# Mutating an antibody against a DUF6504 protein

The target is a DUF6504 domain-containing protein from Candidatus Hakubella thermalkaliphila, possibly just one domain of it. The binding site lies mostly on strands, with an acidic loop alongside.

Target: MGVALDLRRFVMGELIAENIEVTFEQRIGGKLPLAFRWRGEGYEIQKVLEVWEEHGLGKAPLRRPHWWQRRHRVHYIVKLEDGETYEIYWDRGSKKKDWTLLKRI

Starting antibody Fv: VH: EVQLVESGGGLVQPGGSLRLSCAASGFTFGYYSMSWVRQAPGKGLEWVANIEKNSNKIYYLDSLKGRFTISRDNAKNSLYLQMNSLRAEDTAVYYCARPHIYNPNRLGPWGQGTLVTVSS VL: DIQMTQSPSSLSASVGDRVTITCRASQGDSDNFAWYQQKPGKAPKLLLYAASTLQSGVPSRFSGSGSGTDFTLTISSLQPEDFATYYCQQGSGGIITFGQGTKVEIK

Predicted starting complex, target first:
């Protein structure tokens, strides 16, 4: 009992920041994630709770950043089949289909 | 929220035919495999058939090949089972079930089932 | 083809009892092995998959174990809502095989 729960984890969520492979439906204006693989295991997404876009510049600034150097991410808050809630994103400005599982909420 | 609703069951004479339907809602139907599972009265579960999301792979219980045809219409969010040359042993409740997107033997959710009775 | 044999075919138990159901597969594959619960007049419900992984929303009194060809489902303290029929199941080569079922009845 003696383990005081780490309140930082409760307030900030659990950071993961790992690449994932996402199955998604392509829609006009975006992607609807349906499921993903994480650490070799596959998980269905039960529901997408929130979606938003993040705009910003990368960490290695240029004097005049070109349009493809700007960070443009689409974030999703998803409820997985394990009953837990996660934040995932993909980089809209990248030509790769790189998705990240950012954190457990 | 996810719903599967079977229909088309009823009484049919041996040698007859029936077509079962399963109406799906609450999920992106075209991205999932779909299965039929049946259960004779008082008996255990028996898997019937599976169809992959784009209809390119179809699997049947061997004893049913040639008599039963599974199909789907993704535009209508519907799964079908055409049953021909029906026999008394085909009497069962027929369930529509959705496999997990990554593991086709993890079945669920299920429909309520529709009863098929093959009797003279 | 895979043969699935459950034991026992039925059993009687009291609330609070520990219940163990076994399933023998002619060719085992724990990654594709599952347990289902079915109550009369209802569709089956997935309890465990990959032999031992609990489906979300299933009470922790249910557990599964096994490797190779021998698999078990254990209910650590039977509750009134657990009186049902239980099925093992394995997938292989695109086909699915269920065991014959085990009916758990009130003593």
């Amino acid at each position: 009992m003696g383990v005081a729960l780490d309140l930082r984890r409760f307030v900030m969520g659990e950071l993961i920041a790992e690449n994932i492979e996402v199955t998604f439906e392509q829609r006009i204006g975006g992607k609807l994630p349906l499921a993903f693989r994480w650490r070799g295991e596959g998980y269905e997404i039960q529901k997408v709770l929130e979606v938003w876009e993040e705009h910003g510049l990368g960490k290695a600034p240029l004097r005049r950043p070109h349009w493809w150097q700007r960070r443009h991410r689409v974030h999703y808050i998803v409820k997985l089949e394990d009953g837990e809630t996660y934040e995932i994103y993909w980089d809209r400005g990248s030509k790769k289909k790189d998705w990240t599982l950012l954190k457990r909420i | 929220e996810v719903q599967l609703v079977e229909s088309g069951g009823g009484l049919v004479q041996p040698g007859g035919s029936l077509r079962l339907s399963c109406a799906a809602s609450g999920f992106t139907f075209g991205y999932y495999s779909m299965s039929w599972v049946r259960q004779a009265p008082g008996k255990g579960l028996e898997w019937v058939a599976n169809i992959e999301k784009n209809s390119n792979k179809i699997y049947y219980l061997d004893s049913l090949k040639g008599r039963f045809t599974i199909s789907r219409d993704n535009a209508k969010n519907s799964l079908y089972l055409q049953m021909n040359s029906l026999r008394a042993e085909d009497t069962a409740v027929y369930y529509c079930a959705r496999p997990h997107i990554y593991n086709p033997n993890r079945l669920g959710p299920w429909g309520q089932g529709t009863l098929v009775t093959v009797s003279s | 083809d895979i043969q699935m044999t459950q034991s026992p075919s039925s059993l009687s138990a009291s609330v609070g009892d520990r219940v163990t159901i076994t399933c023998r597969a002619s060719q085992g594959d724990s990654d594709n092995f599952a347990w289902y619960q079915q109550k009369p007049g209802k569709a089956p419900k997935l309890l465990l998959y990959a032999a031992s992984t609990l489906q979300s929303g299933v009470p922790s009194r249910f557990s599964g174990s096994g490797s190779g060809t021998d698999f078990t489902l254990t209910i650590s303290s039977l509750q009134p809502e657990d009186f049902a029929t239980y099925y093992c199941q394995q997938g292989s080569g695109g086909i699915i095989t269920f065991g014959q079922g085990t009916k758990v009845e009130i003593k």

Numbering runs sequentially along each chain. The site covers strand residues within the target's E21–E44 stretch and G83, plus E81 and D82 in the loop. Every structure and binding effect described here is predicted by computation, not measured. Each variant is built on the running best and compared with it.

## What do heavy-chain I101V and Y102F do together?

The pair is computed to be strongly unfavorable, with no reliable binding pose. In CDR-H3, I101 originally packs against the target's A35 and E44, and its backbone hydrogen-bonds to E44. Y102 hydrogen-bonds to the target's T23 and the backbone of A35 and F36, while resting against A35, F36, R37 and G42. The variant removes both a methyl group and a hydroxyl, so neither loss can be singled out.

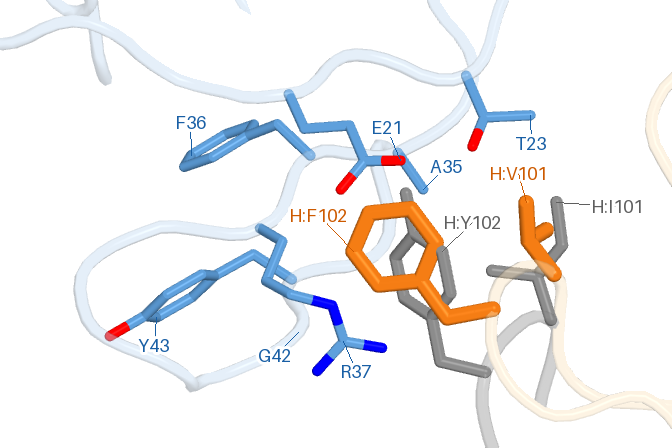
Heavy-chain I101V and Y102F near target T23, A35, F36 and R37, with old side chains gray, new ones orange and target residues blue. Only one of the repeated predictions is pictured each time, with dashes for its possible hydrogen bonds; the text goes by what most predictions agree on, which may be fewer bonds.

## How does heavy-chain I101N fare?

This mutation is computed to be highly unfavorable, and the antibody's placement becomes uncertain. Asparagine could keep the backbone hydrogen bond, so the likelier problem is a polar amide replacing the hydrocarbon that lies against the target's A35.

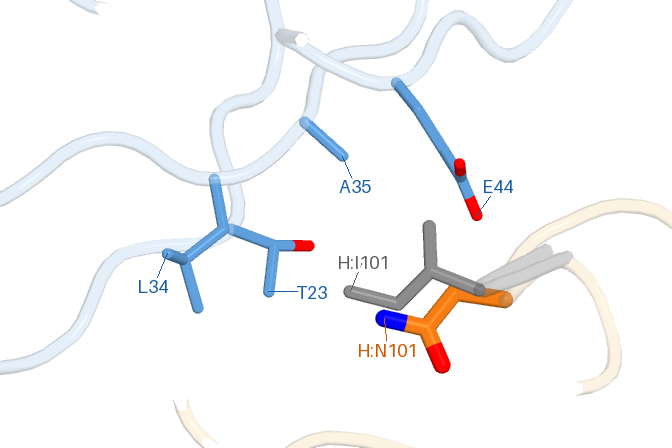
Heavy-chain I101N laid onto the earlier pose, with target L34, A35 and E44.

## What happens with heavy-chain Y102W?

Tryptophan is computed to be very unfavorable, yielding no trustworthy pose. It is aromatic but bulkier and lacks the hydroxyl, so it probably cannot reproduce tyrosine's hydrogen bonds to the target's T23 and nearby backbone.

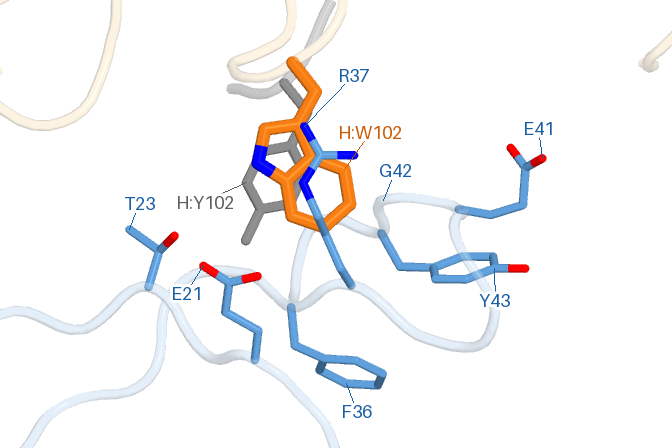
Heavy-chain Y102W laid onto the earlier pose, with target T23, F36, R37 and G42.

## What about light-chain S56F?

The change is computed to be favorable, and this variant becomes the running best. In CDR-L2, serine hydrogen-bonds to the target's E81 backbone and touches D82. Phenylalanine gives up that bond but lies against both D82 and G83. Glycine leaves the backbone exposed, which may suit a flat ring.

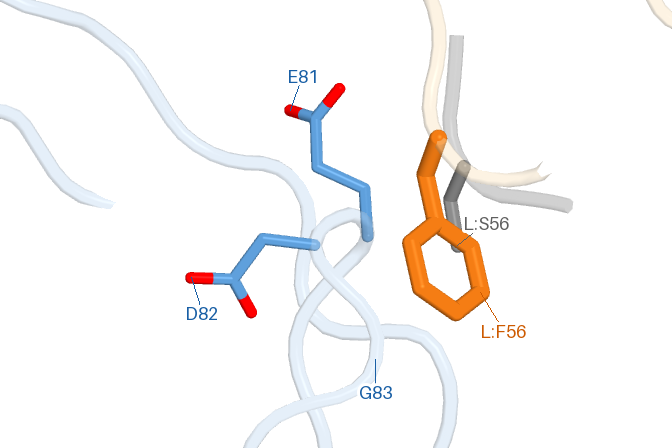
Light-chain S56F with target E81, D82 and G83.

## Does heavy-chain K53F matter?

It is computed to be strongly unfavorable, leaving the complex without a dependable pose. This CDR-H2 lysine has no persistent contact with the target, so contacts do not explain the result.

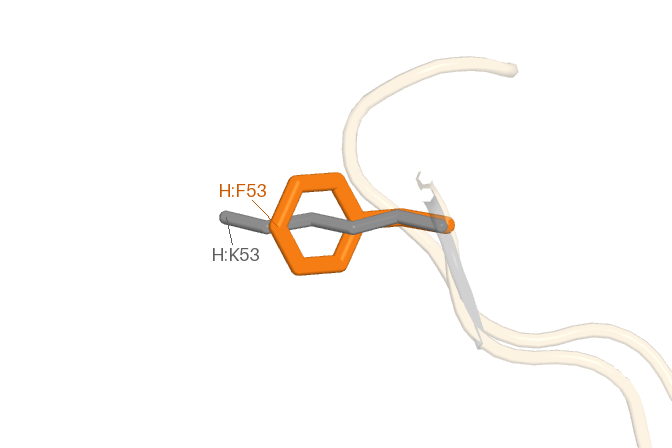
Heavy-chain K53F laid onto the earlier pose, with no target residue close enough to draw.

## How do heavy-chain Y32T and Y102T fare?

Together they are computed to be highly unfavorable, and no convincing pose emerges. Y32, in CDR-H1, only grazes the target's L34 and E44, whereas Y102 is extensively engaged. Threonine keeps a hydroxyl but has far less reach, though either mutation could be responsible.

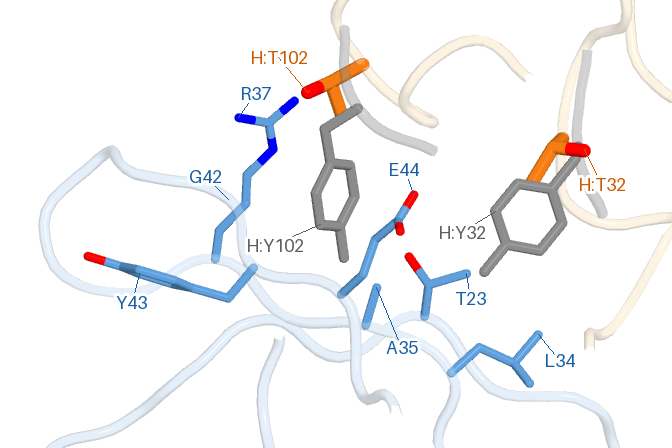
Heavy-chain Y32T and Y102T laid onto the earlier pose, with target T23, L34, A35 and E44.

## What does heavy-chain R106K change?

Lysine here is computed to be unfavorable. It keeps this CDR-H3 position's salt bridge to the target's E81, but elsewhere heavy-chain Y31 loses contact with the target's F24. Charge alone seems insufficient; arginine's broader tip may hold the geometry better.

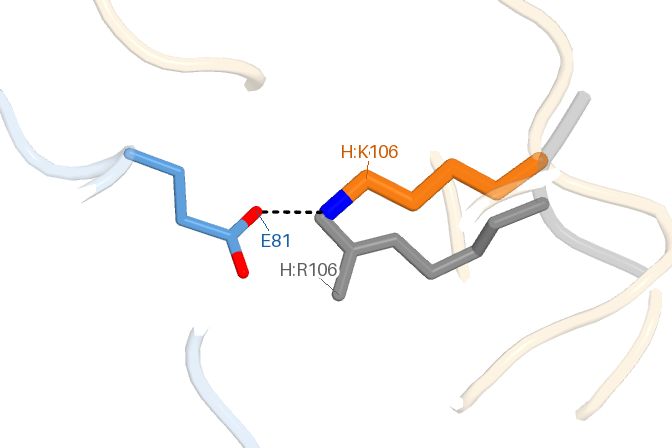
Heavy-chain R106K with target E81.

## What is the effect of heavy-chain Y31R?

The effect is computed to be very unfavorable, with no well-defined pose. Y31 in CDR-H1 packs against the target's F24, E25 and L34. Arginine might pair with E25, but a flexible, charged chain is probably a poor substitute for a ring on this partly hydrophobic patch.

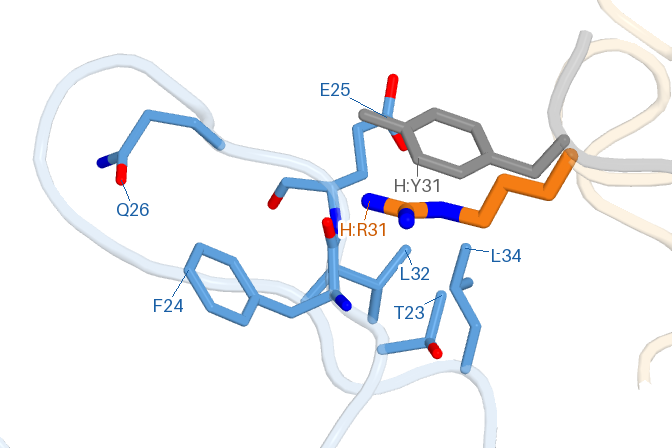
Heavy-chain Y31R laid onto the earlier pose, with target F24, E25 and L34.

## And heavy-chain Y32Q?

Glutamine is computed to be strongly unfavorable, and the binding mode becomes unclear. Tyrosine's faint contacts with the target's L34 and E44 hardly account for that. Its ring may instead support the antibody's own loops.

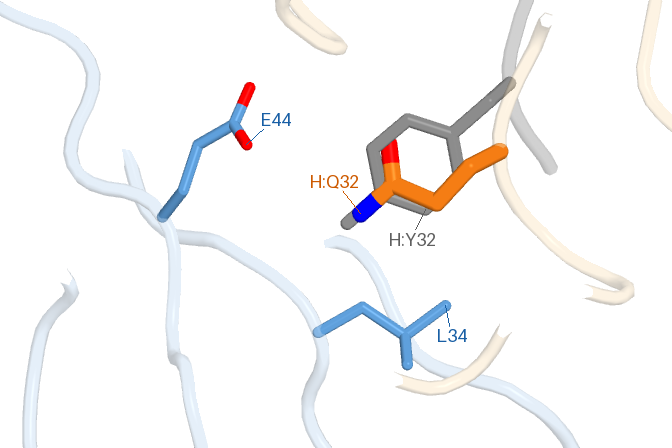
Heavy-chain Y32Q with target L34 and E44.

## What comes of heavy-chain P99S?

This mutation is computed to be roughly neutral and is not kept. Proline and serine both just brush the target's E44, suggesting that proline's rigidity is dispensable at this CDR-H3 position.

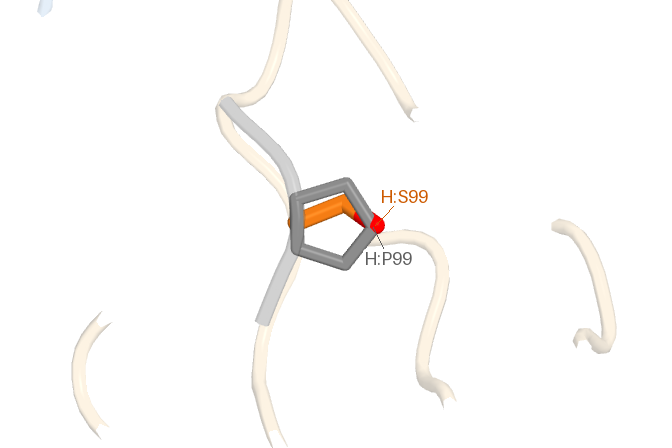
Heavy-chain P99S, with no target residue close enough to draw.

## How does heavy-chain Y102I compare?

The variant is computed to be highly unfavorable and has no reliable pose. Isoleucine offers hydrophobic bulk, but neither a flat ring nor a polar group for the target's T23 and the backbone of A35 and F36.

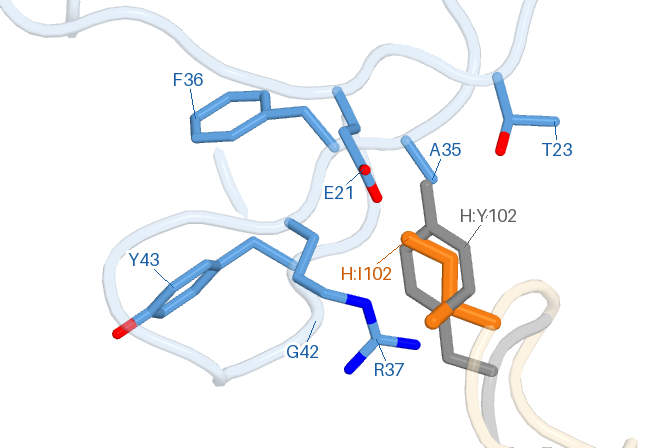
Heavy-chain Y102I with target T23, A35, F36 and R37.

## What do heavy-chain Y102H and light-chain F56Y do?

The combination is computed to be very unfavorable, with the antibody's position unresolved. Histidine is shorter than tyrosine, while F56Y adds a hydroxyl to the ring lying against the target's D82 and G83. Earlier results cast suspicion on Y102H, but the effects are not separated.

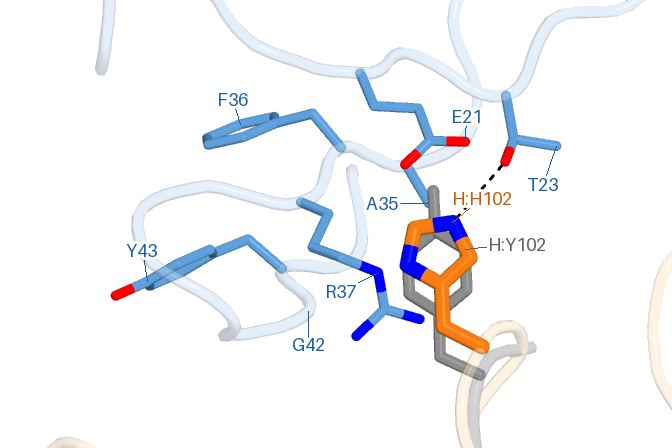
Heavy-chain Y102H with target T23, A35, F36 and R37.

## What do heavy-chain I58K and light-chain Y49R do?

This pair is computed to be favorable, and both mutations join the running best. Heavy-chain position 58, in CDR-H2, makes no lasting target contact before or after. At light-chain framework position 49, tyrosine makes none either, but arginine forms a salt bridge with the target's E41. That bridge is a plausible cause, although neither mutation is tested alone.

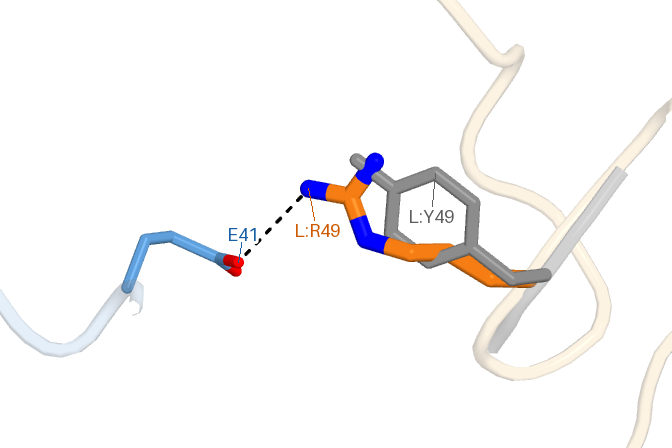
Light-chain Y49R with target E41.

## What about heavy-chain Y32R with light-chain F56S?

These mutations are jointly computed to be strongly unfavorable. R32 gains a salt bridge to the target's E44, while S56 hydrogen-bonds to the D82 backbone but loses the ring's contact with G83.

Other heavy-chain contacts shift: R98 gains a bridge to the target's E81, H100 loses its E81 hydrogen bond and touches G42, and T28 leaves L34. The new bridges apparently cannot offset the loss of the two rings, whose shares remain unknown.

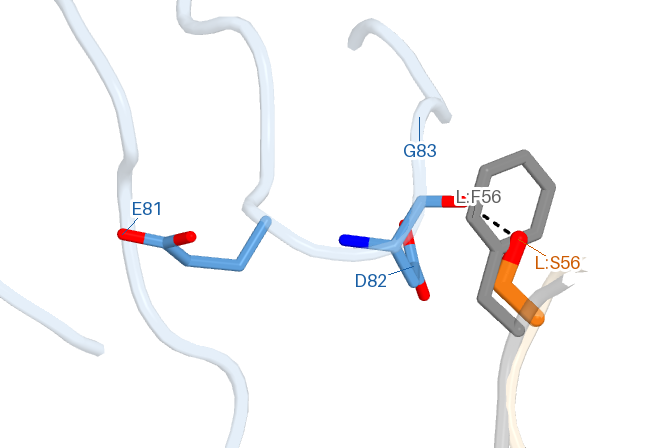
Light-chain F56S with target E81, D82 and G83.

## How does heavy-chain Y102N fare?

Asparagine is computed to be highly unfavorable, giving no dependable pose. It can form hydrogen bonds, but is probably too short to span tyrosine's footprint on the target's T23, A35, F36, R37 and G42.

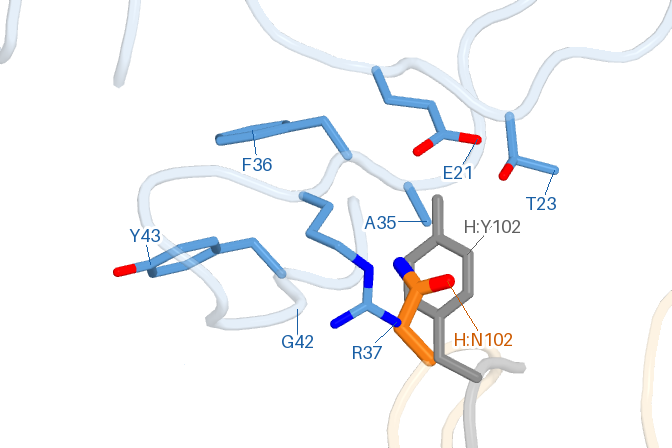
Heavy-chain Y102N with target T23, A35, F36 and R37.

## What happens with heavy-chain Y32G?

Removing the side chain is computed to be unfavorable, though less so than Y32Q. The light contacts with the target's L34 and E44 disappear. Both results fit a supporting role for the ring, but contacts do not explain why glycine costs less.

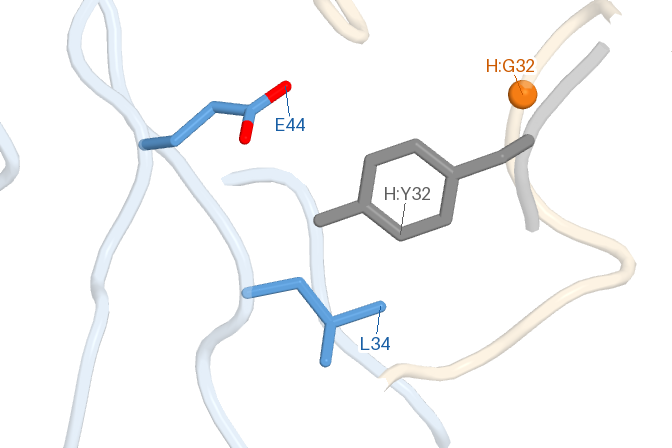
Heavy-chain Y32G with target L34 and E44.

## What does heavy-chain T28S change?

Serine is computed to be favorable, making this variant the running best. In CDR-H1, threonine packs against the target's E25 and L34, but its initial hydrogen bond to E25 is absent by this stage. Serine makes that bond and still touches L34, which heavy-chain I101 now reaches too. Dropping the methyl group may let the hydroxyl orient more freely.

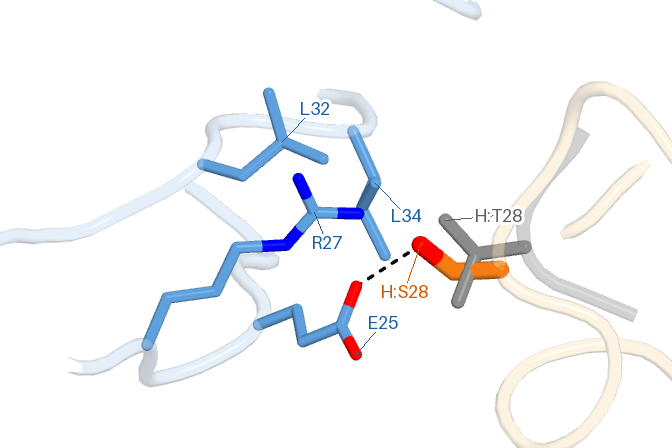
Heavy-chain T28S with target E25, R27, L32 and L34.

## What does heavy-chain Y102N do in this background?

It is again computed to be highly unfavorable. This time a pose emerges: N102 touches the target's G42, hydrogen-bonds through its own backbone to R37, and bonds to the backbone of Y43. Tyrosine's contacts with T23, A35 and F36 are gone, and the replacements apparently do not compensate.

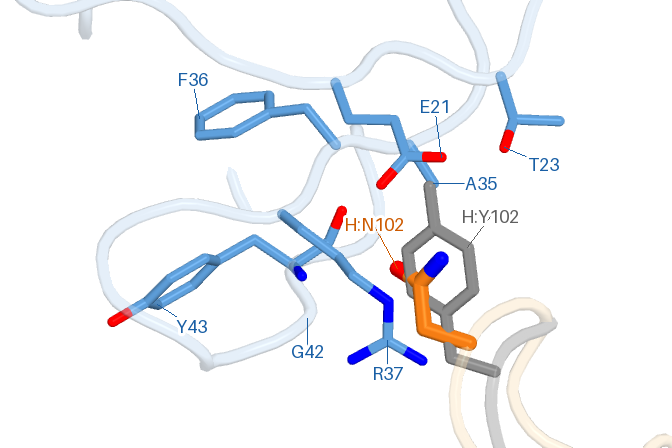
Heavy-chain Y102N with target T23, A35, R37, G42 and Y43.

## What does this target want from a binder?

The overall best carries heavy-chain T28S and I58K with light-chain Y49R and S56F. It is computed to be far more favorable than the start, with a confidently modelled interface.

Final design: VH: EVQLVESGGGLVQPGGSLRLSCAASGFSFGYYSMSWVRQAPGKGLEWVANIEKNSNKKYYLDSLKGRFTISRDNAKNSLYLQMNSLRAEDTAVYYCARPHIYNPNRLGPWGQGTLVTVSS VL: DIQMTQSPSSLSASVGDRVTITCRASQGDSDNFAWYQQKPGKAPKLLLRAASTLQFGVPSRFSGSGSGTDFTLTISSLQPEDFATYYCQQGSGGIITFGQGTKVEIK

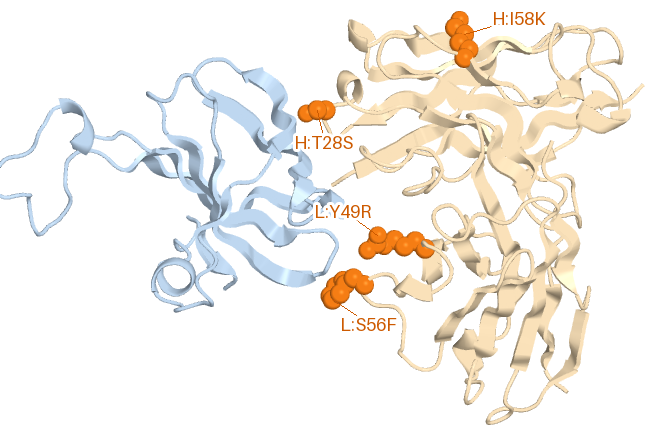
The whole final complex, with the target pale blue, the binder pale orange and side chains that differ from the start as orange spheres.

The predictions favor a CDR-H3 core with tyrosine at heavy-chain 102, combining a long flat ring with hydrogen bonds to the target's T23 and strand backbone. Beside it, hydrophobic I101 covers the target's L34 and A35. Heavy-chain R98, H100 and R106 meet the target's acidic E44 and E81, with arginine preferred over lysine at 106; R98 and H100 are never mutated.

Around that core, the predictions favor heavy-chain S28 to bond with the target's E25, Y31 to pack on E25 and L34, and light-chain F56 over the target's D82 and G83. Light-chain R49 and heavy-chain K58 are supported only as a pair, and R49's bridge to the target's E41 is not among the final model's contacts.

The predictions argue against replacing heavy-chain Y102, putting a polar residue at 101, or trading the rings at 31 and 32 for charge. They also favor retaining heavy-chain Y32 and K53, a reminder that residues with little or no target contact can still matter.